A lone tryptophan, set in a loop among tyrosines and charged side chains, was the most distinctive residue of the site on the target, a bacterial RNA-binding protein. The binder was a 63-residue minibinder with three helices.

Target sequence: MKLWLMKSEPDVFSIQDLARDRTTTWEGVRNYQARNFMRDDMKVGDLVLYYHSNADPSGVAGVARVAKLAYPDPTQFDPKSEYYDEGSPKDDPRWLMVDVEFVEAFDEVVSLDRLKSDKALDGMLVIKKGQRLSVQPVEKKHFARVLKLAGAKTKL

Starting binder sequence: ESWRHELFRLFLKYQEAVQEKGPIEDQIYDFEQFKELVENNGVDVSEEDLKKEFERLLRRLSR

A model of the two together, with the target as the first chain:
């Protein structure tokens, strides 16, 4: 089992929206490395730290789980989508998405500031300056630490 | 707009260059590097719009 962090702006789709809907497609990924993680490494049942980005506060808001393995993201073919990619071949689509399902919403967001101030999280990718991946791997020790900081019910 | 499409195309190329730098922890995105690529390709866009679009492209949003 691998462990992940995935970013979503709460104004677009929050952990509360995921709780309401139970599952969602993870569309709109346009970074090759993030696409490769979804295509090559994710498995159904992998746990996900649900990260609220571009928010006040930004931070880990809950836990999700990979529910469906990577498949073509249809927004790449829709000219009205902000994620449209005119150059993506229809017979070999460039961009993929996964489905994720709701596991837990934290009572309080574990803010980026709290993540940065915790020495046990040193080396976690989301903390690194200039690291902008919206889908990234998380070491087991870091995942467990975030759950502890959150007072989470979810167990590894 | 046509410059947004062109910036997206250049951003995909920029990502390839960033990924060639090595492992994920070394893959750092920098506005001045992207700006240089855009200028070298002659795209007519203000620096303000370029910076805003760079930040938008870096955000990998679900729906």
């Amino acid at each position: 089992m691998k462990l992940w962090l995935m970013k979503s702006e709460p104004d677009v789709f929050s952990i509360q929206d995921l709780a309401r809907d139970r599952t969602t497609t993870w569309e709109g990924v346009r970074n090759y490395q993030a696409r490769n993680f979804m295509r090559d490494d994710m498995k159904v049942g992998d746990l996900v730290l649900y990260y609220h980005s571009n928010a006040d506060p930004s931070g880990v808001a809950g836990v999700a789980r990979v529910a469906k393995l990577a498949y073509p993201d249809p927004t790449q073919f829709d000219p009205k989508s902000e994620y449209y990619d005119e150059g993506s071949p229809k017979d070999d689509p460039r961009w993929l998405m996964v489905d994720v399902e709701f596991v837990e919403a934290f009572d309080e967001v574990v803010s980026l500031d709290r993540l940065k101030s915790d020495k046990a999280l040193d080396g976690m990718l989301v903390i690194k300056k200039g690291q902008r991946l919206s889908v990234q791997p998380v070491e087991k020790k870091h995942f467990a630490r975030v759950l502890k900081l959150a007072g989470a019910k979810t167990k590894l | 707009e046509s410059w947004r499409h062109e910036l997206f195309r250049l951003f995909l190329k920029y990502q390839e260059a960033v990924q060639e730098k090595g492992p994920i922890e070394d893959q750092i995105y920098d506005f001045e590097q992207f700006k240089e690529l855009v200028e070298n390709n002659g795209v007519d866009v203000s620096e303000e719009d370029l910076k805003k679009e760079f930040e938008r492209l870096l955000r990998r949003l679900s729906r």

All structures and outcomes described here were computed from a structural model, and none was verified by measurement. The binder met the target with its first helix, the following loop, and its third helix and tail. Each round was compared with the parent sequence, the best design up to that point.

The first round changed the binder's Leu12 to Tyr and Gln27 to Val. Leu12, in the first helix, had rested against the target's Tyr32 and Trp95, while Gln27, in the loop, had grazed the target's Gln33 and Gln131. The pair was predicted to impair binding and was dropped. The variant could not be placed reliably on the target. Tyrosine may have crowded its aromatic neighbors, but either edit could have been responsible.

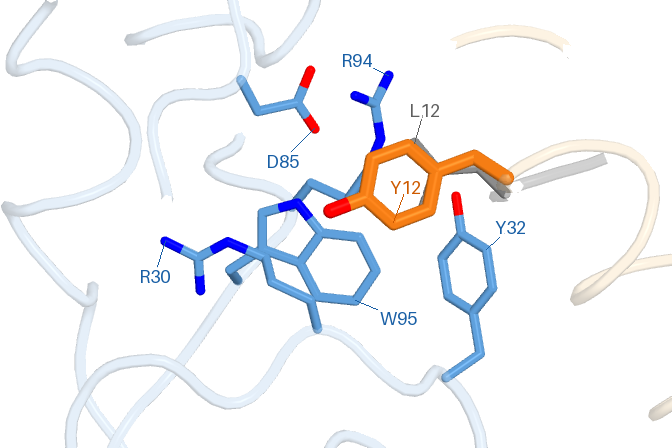
Leu12 to Tyr near the target's Tyr32 and Trp95, with the old side chain gray, the new one orange and target residues blue. The close-ups each come from a single predicted structure, whose polar contacts are dashed; the description keeps to bonds found in a majority of the models.

The second round combined His5 to Tyr, in the first helix, with Arg60 to Ile, in the third. His5 had made no lasting contact, and Arg60 had leaned on the target's Ser134. The calculation favored the pair, and both edits entered the parent sequence. Tyr5 lay against the target's Glu86 and Gly87, and Ile60 against its Tyr83. Elsewhere, binder Gln19 reached target Gln33, while a hydrogen bond from binder Gln15 to target Asn31 and a salt bridge from binder Glu55 to target Arg132 were lost. Covering one target loop from two helices probably helped, although neither edit could be credited separately.

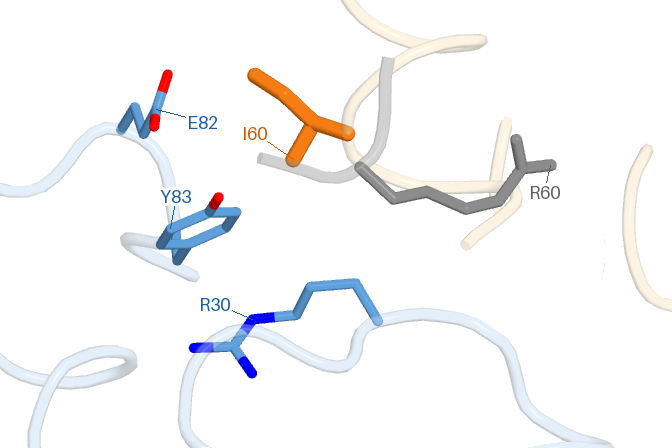
Arg60 to Ile near the target's Arg30, Glu82 and Tyr83, with the old binder laid onto the new pose.

Next came Leu61 to Tyr, at a third-helix position that had lain against the target's Arg30. This edit was predicted to destabilize the complex severely and was discarded. No dependable pose emerged, suggesting that a space suited to leucine could not take a long, rigid ring.

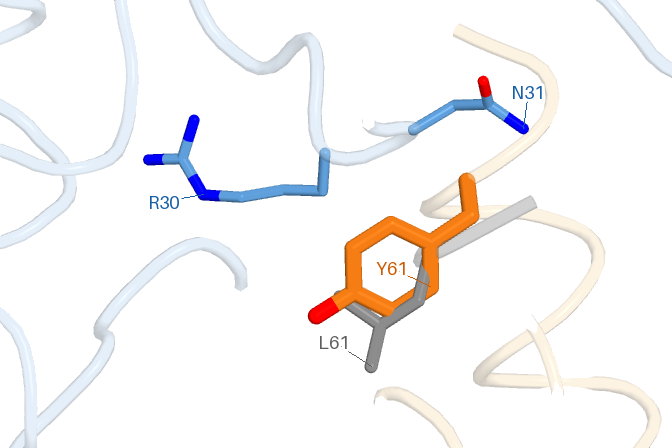
Leu61 to Tyr beside the target's Arg30 and Asn31.

Round four changed Gln19 to His in the first helix, where the glutamine had hydrogen-bonded to the target's Asn31 and touched its Gln33. The variant underperformed in silico and was set aside. Its placement was uncertain, but an imidazole ring may have fitted this polar spot less easily than an amide.

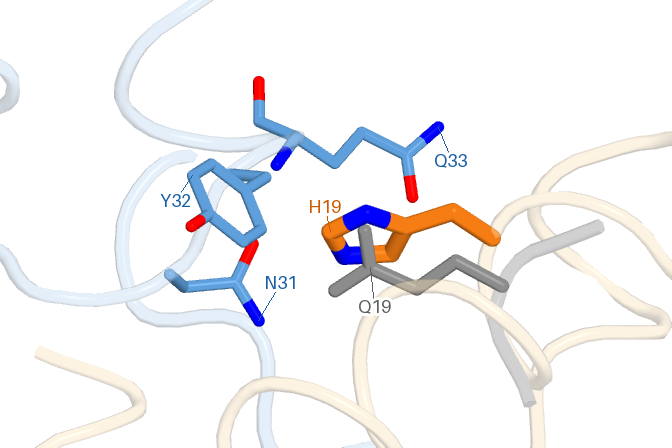
Gln19 to His beside the target's Asn31, Tyr32 and Gln33.

Arg56 to Val replaced a third-helix residue that had only brushed the target's Glu82. The result was inferior by the score, so arginine stayed. Valine made no steady contact, and binder Ser62 left target Arg132, although binder Ile28 and Tyr29 gained contacts with target Gly130. Removing a positive charge near a glutamate, or placing a β-branched residue in a helix, may have outweighed those gains.

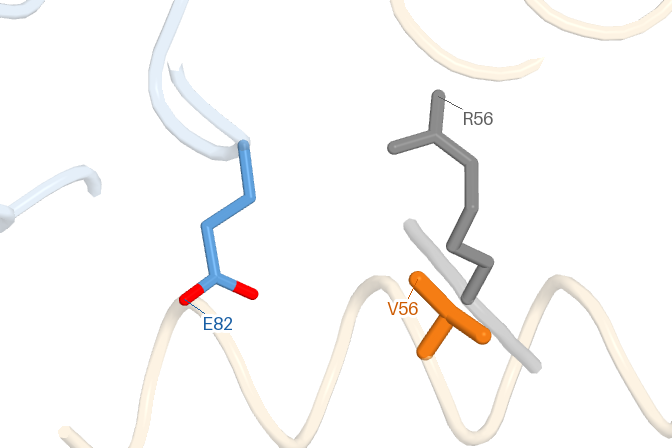
Arg56 to Val near the target's Glu82.

Round six paired Phe8 to Tyr with Leu61 to Glu. Phe8, in the first helix, had sat against the target's Asp85, and Leu61 against its Arg30. The calculation strongly disfavored the combination, and neither edit was kept. The model found no convincing arrangement of the chains. Glutamate might seem a natural partner for arginine, but leucine may have been covering the nonpolar part of that side chain. The added hydroxyl at position 8 could also have been at fault.

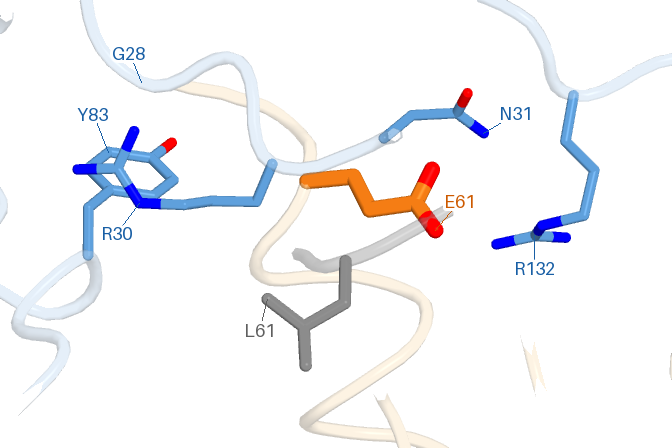
Leu61 to Glu near the target's Arg30, Asn31, Tyr83 and Arg132, with the variant laid onto the earlier design's pose.

Gln15 to Val altered a first-helix residue that had hydrogen-bonded to the backbone of the target's Arg30 and Tyr32 while resting on Asn31 between them. It was predicted to impair binding greatly, and glutamine was retained. The variant had no reliable pose. Valine, short and without a polar group, presumably left those backbone groups without a partner.

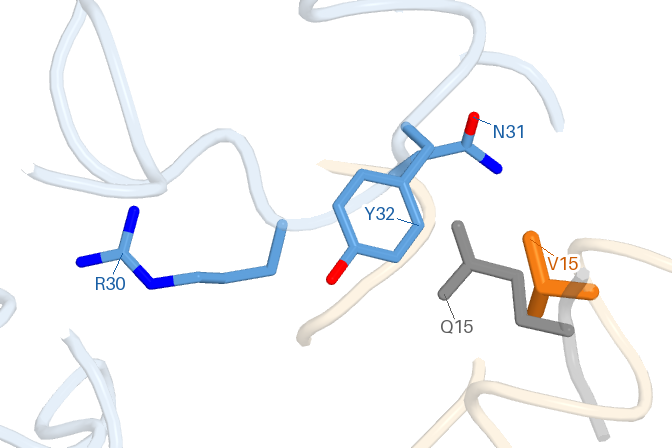
Gln15 to Val beside the target's Arg30, Asn31 and Tyr32.

In round eight the edit was Gln19 to Asn, shortening the side chain that had bonded to the target's Asn31 and touched its Gln33. The variant outperformed the parent sequence in silico by a wide margin and replaced it. Asn19 kept the Gln33 contact without the hydrogen bond. Binder Tyr5 reached target Tyr84, binder Leu61 reached target Arg132, and binder Glu25 formed a salt bridge with target Lys128, while binder Ile24 lost its contacts with target Phe37 and Gln131. Taken with the histidine result, this suggested that a compact amide let the surrounding interface settle more comfortably.

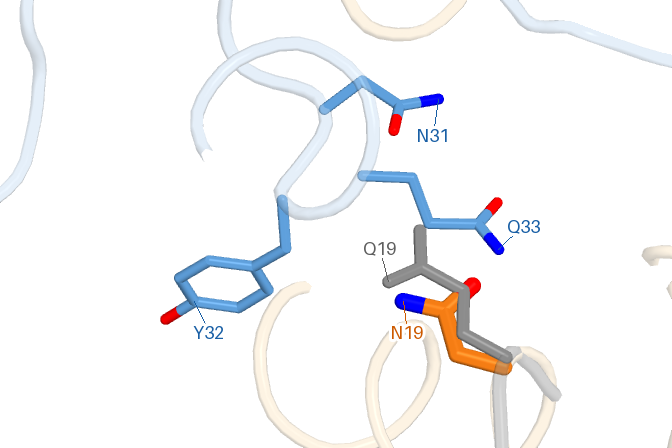
Gln19 to Asn beside the target's Asn31, Tyr32 and Gln33.

Pro23 to Gly followed, at a loop position that had held no steady contact with the target. The edit was predicted to stabilize the complex and was carried forward. The Gly23 backbone hydrogen-bonded to the target's Gln33, binder Asn19 bonded to target Asn31, and binder Ile24 returned to target Phe37. Exchanging proline's constrained ring for glycine probably freed the loop to turn its backbone toward the target.

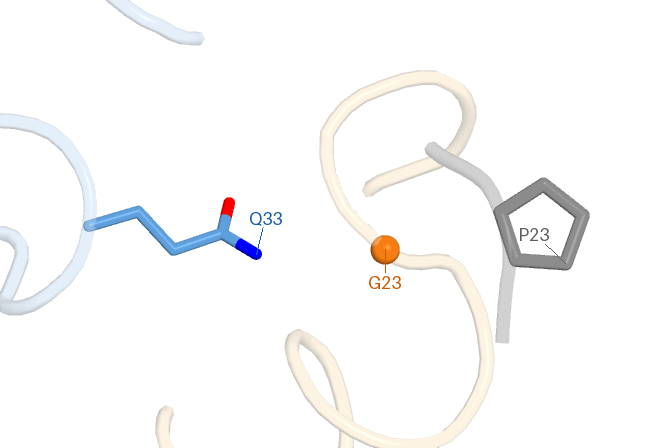
Pro23 to Gly beside the target's Gln33.

Round ten changed Glu36 to Arg in the second helix, where the glutamate had no regular partner on the target. The calculation was indifferent, and the parent sequence stood. Arginine found no partner either, so the charge reversal probably lay too far from the interface to matter.

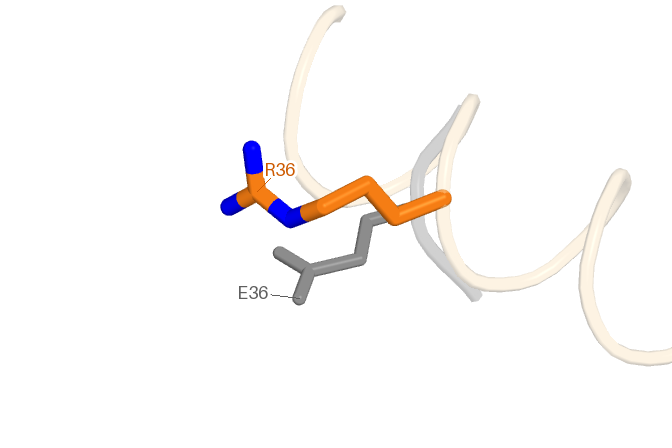
Glu36 to Arg, with no target residue close enough to be drawn.

Glu25 to Trp and Arg59 to Ser were then made together. Glu25, in the loop, had lain along the target's Lys128, and Arg59, in the third helix, had formed a salt bridge with its Glu82. The pair was disfavored by the calculation and left behind. Trp25 touched the target's Leu125 and Lys128, and binder Asp26 paired with that lysine, but Ser59 held no contact and binder Asn19 lost its hydrogen bond. The added nonpolar surface may not have repaid the loss of two complementary charges, though the edits were not tested apart.

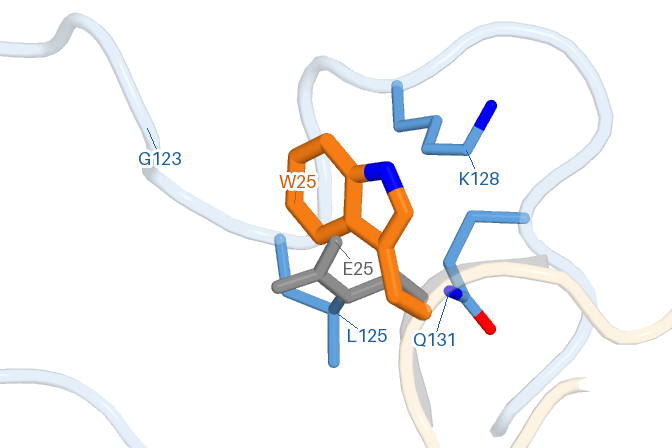
Glu25 to Trp near the target's Leu125, Lys128 and Gln131.

Round twelve joined Gln27 to Arg with Arg56 to Lys. Gln27 had by then come to rest on the target's Leu133, and Arg56 had lightly touched its Glu82. The variant was far inferior by the score and was not adopted. Arg27 lay against target Gln33 instead, Lys56 had no lasting partner, and binder Asn19 lost both target Asn31 and Gln33. The long arginine may have displaced Asn19, but a contribution from the lysine could not be excluded.

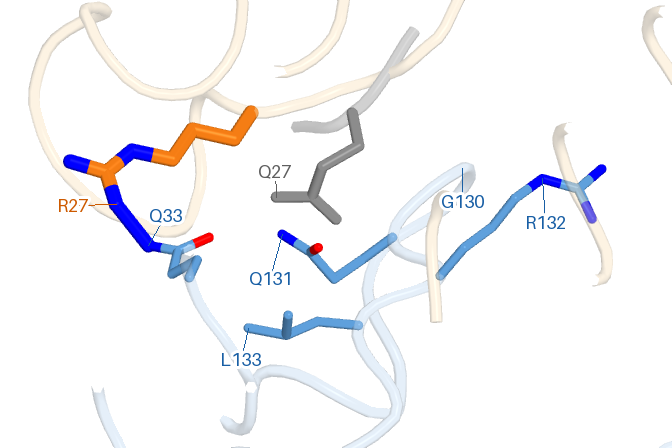
Gln27 to Arg near the target's Gln33, Gln131 and Leu133.

Leu61 to Ile moved the branch point of the side chain lying against the target's Arg30. Predicted binding was essentially unchanged, and leucine stayed. Isoleucine kept the same contact amid gains and losses elsewhere, consistent with a position that suited a medium-sized aliphatic residue.

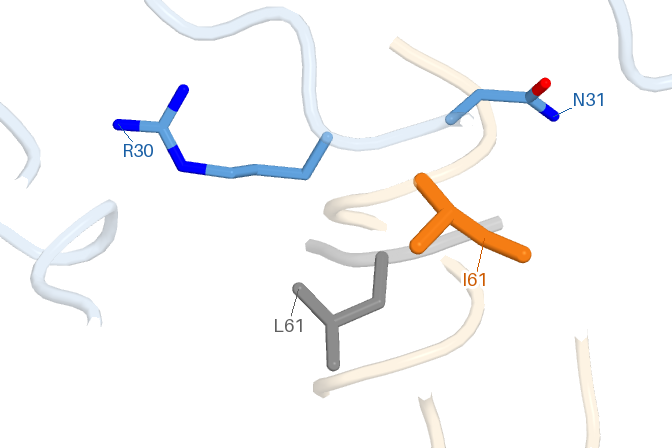
Leu61 to Ile beside the target's Arg30 and Asn31.

Round fourteen changed Leu12 to Asp, where the leucine had pressed against the target's Trp95. The edit was predicted to destabilize the complex greatly and was rejected. No trustworthy pose remained. Aspartate offered little nonpolar surface to the indole ring, and shielding its charge from water would probably have been costly.

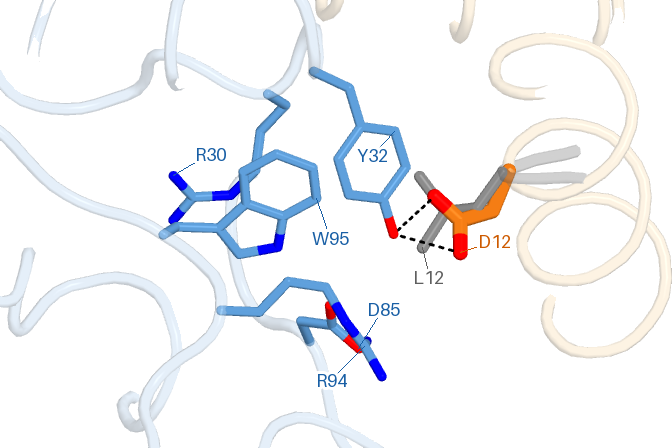
Leu12 to Asp near the target's Tyr32, Asp85, Arg94 and Trp95.

Arg9 to Ser shortened a first-helix side chain that had formed no persistent contact. The variant performed about as well in silico as the parent sequence, which was retained. Serine likewise stayed clear of the target, the likely reason for the small effect, although binder Glu25 gained a salt bridge to target Lys128.

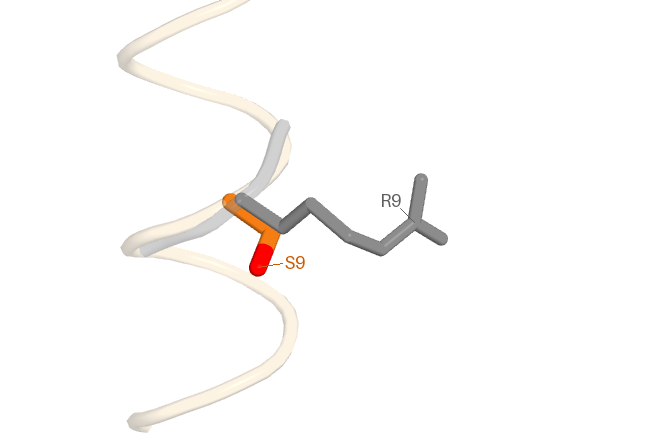
Arg9 to Ser, with no target residue near enough to be drawn.

In round sixteen, Gln27 to Tyr replaced the loop residue that had rested on the target's Leu133. The calculation disfavored it heavily, so glutamine remained. Tyrosine touched both Leu133 and Gln33 of the target, but binder Asn19 lost its bond to target Asn31, and binder Tyr5 left target Gly87. The same losses had been harmless with Leu61 to Ile, so the contacts did not explain the size of the penalty. A bulky residue here may have crowded target Gln33, which arginine had also reached.

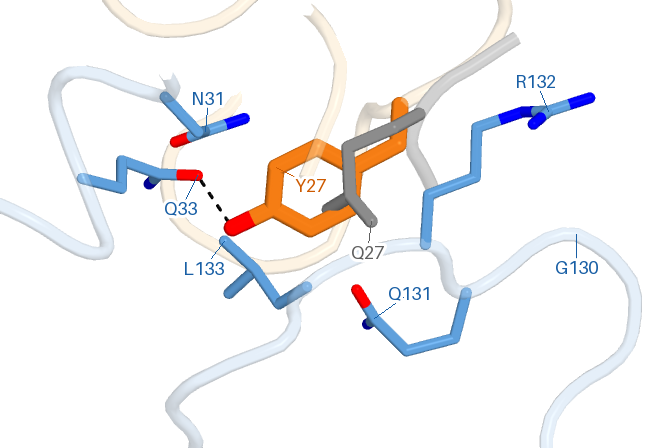
Gln27 to Tyr near the target's Asn31, Gln33 and Leu133.

Two third-helix edits followed, Lys51 to Arg and Leu61 to Ile. Lys51 had lacked a steady partner, while Leu61 had touched the target's Arg30. The pair was neither superior nor inferior by the score and was not taken up. Arg51 remained out of contact, and Ile61 met the target's Arg30 and Asn31. Both edits apparently preserved the chemistry that mattered.

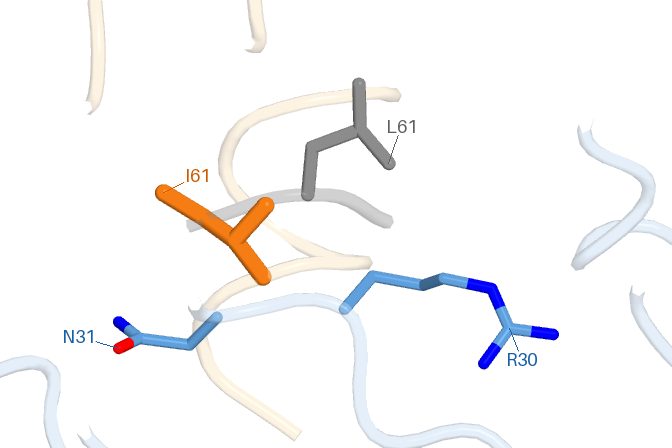
Leu61 to Ile in the paired variant, beside the target's Arg30 and Asn31.

Gly22 to Tyr added a ring at the end of the first helix, where glycine had made no regular contact. The predicted stability of the complex hardly moved, and the parent sequence was kept. Tyrosine did not engage the target and presumably faced solvent. Binder Asn19 again lost its hydrogen bond without evident net cost.

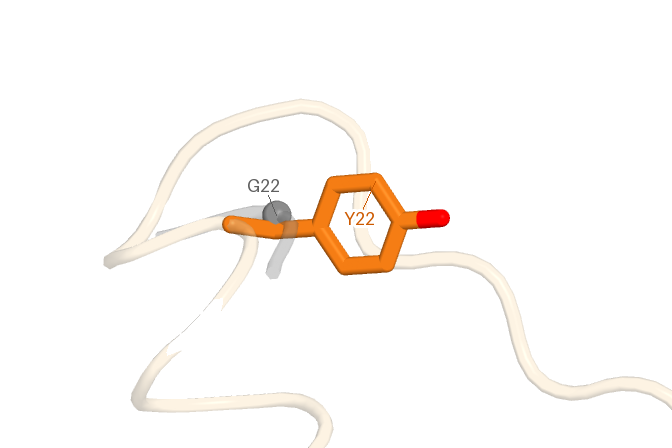
Gly22 to Tyr, with no target residue close enough to be drawn.

Round nineteen changed Leu58 to Ser in the third helix, where leucine had lain against the target's Arg132. The edit was predicted to impair binding and was not retained. Ser58 made a backbone hydrogen bond to the same arginine, which probably could not replace the nonpolar cover that leucine had given it.

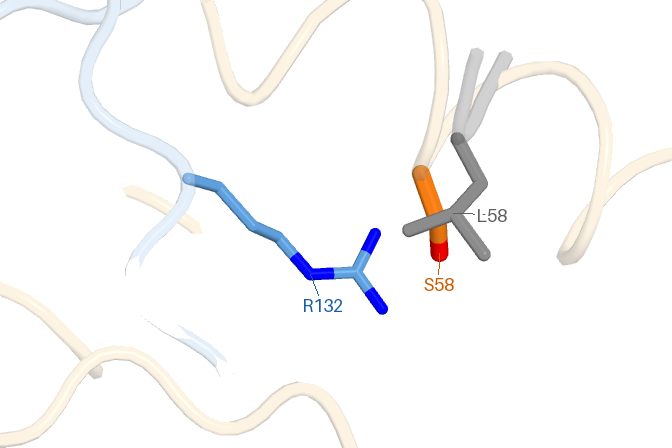
Leu58 to Ser beside the target's Arg132.

The best design overall was the one reached in round nine, carrying His5 to Tyr, Gln19 to Asn, Pro23 to Gly and Arg60 to Ile. It far outperformed the starting design in silico, and its interface was modelled with confidence.

Final binder sequence: ESWRYELFRLFLKYQEAVNEKGGIEDQIYDFEQFKELVENNGVDVSEEDLKKEFERLLRILSR

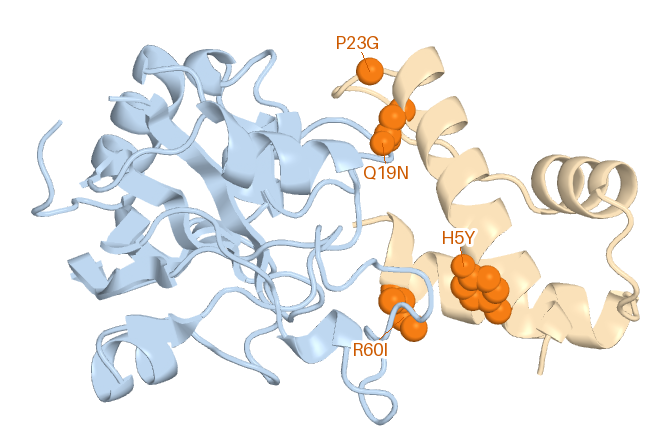
The whole final complex, with the target pale blue, the binder pale orange and side chains that differ from the start as orange spheres.

The predictions favored a binder that met the target's stretch from Arg30 to Gln33 with precisely sized polar groups: glutamine at binder position 15 to bond with the backbone, asparagine at 19, and glycine at 23 to offer a backbone hydrogen bond. Around these they favored aliphatic side chains, with binder Leu12 on target Trp95, binder Leu58 on target Arg132, and leucine or isoleucine at binder position 61 on target Arg30. The binder's Tyr5 and Ile60 were favored as a pair along the target loop from Glu82 to Gly87, whose acidic residues also met the binder's Phe8, Arg59 and, lightly, Arg56. Binder Ile24 covered the target's Phe37, Leu125 and Leu133, although no round tested it.

The calculations argued against aspartate at binder position 12, valine at 15 or 56, serine at 58, and the aromatic rings tried at 19, 27 and 61. They showed little preference at positions 9, 22, 36 and 51, where neither the old side chain nor the new one engaged the target.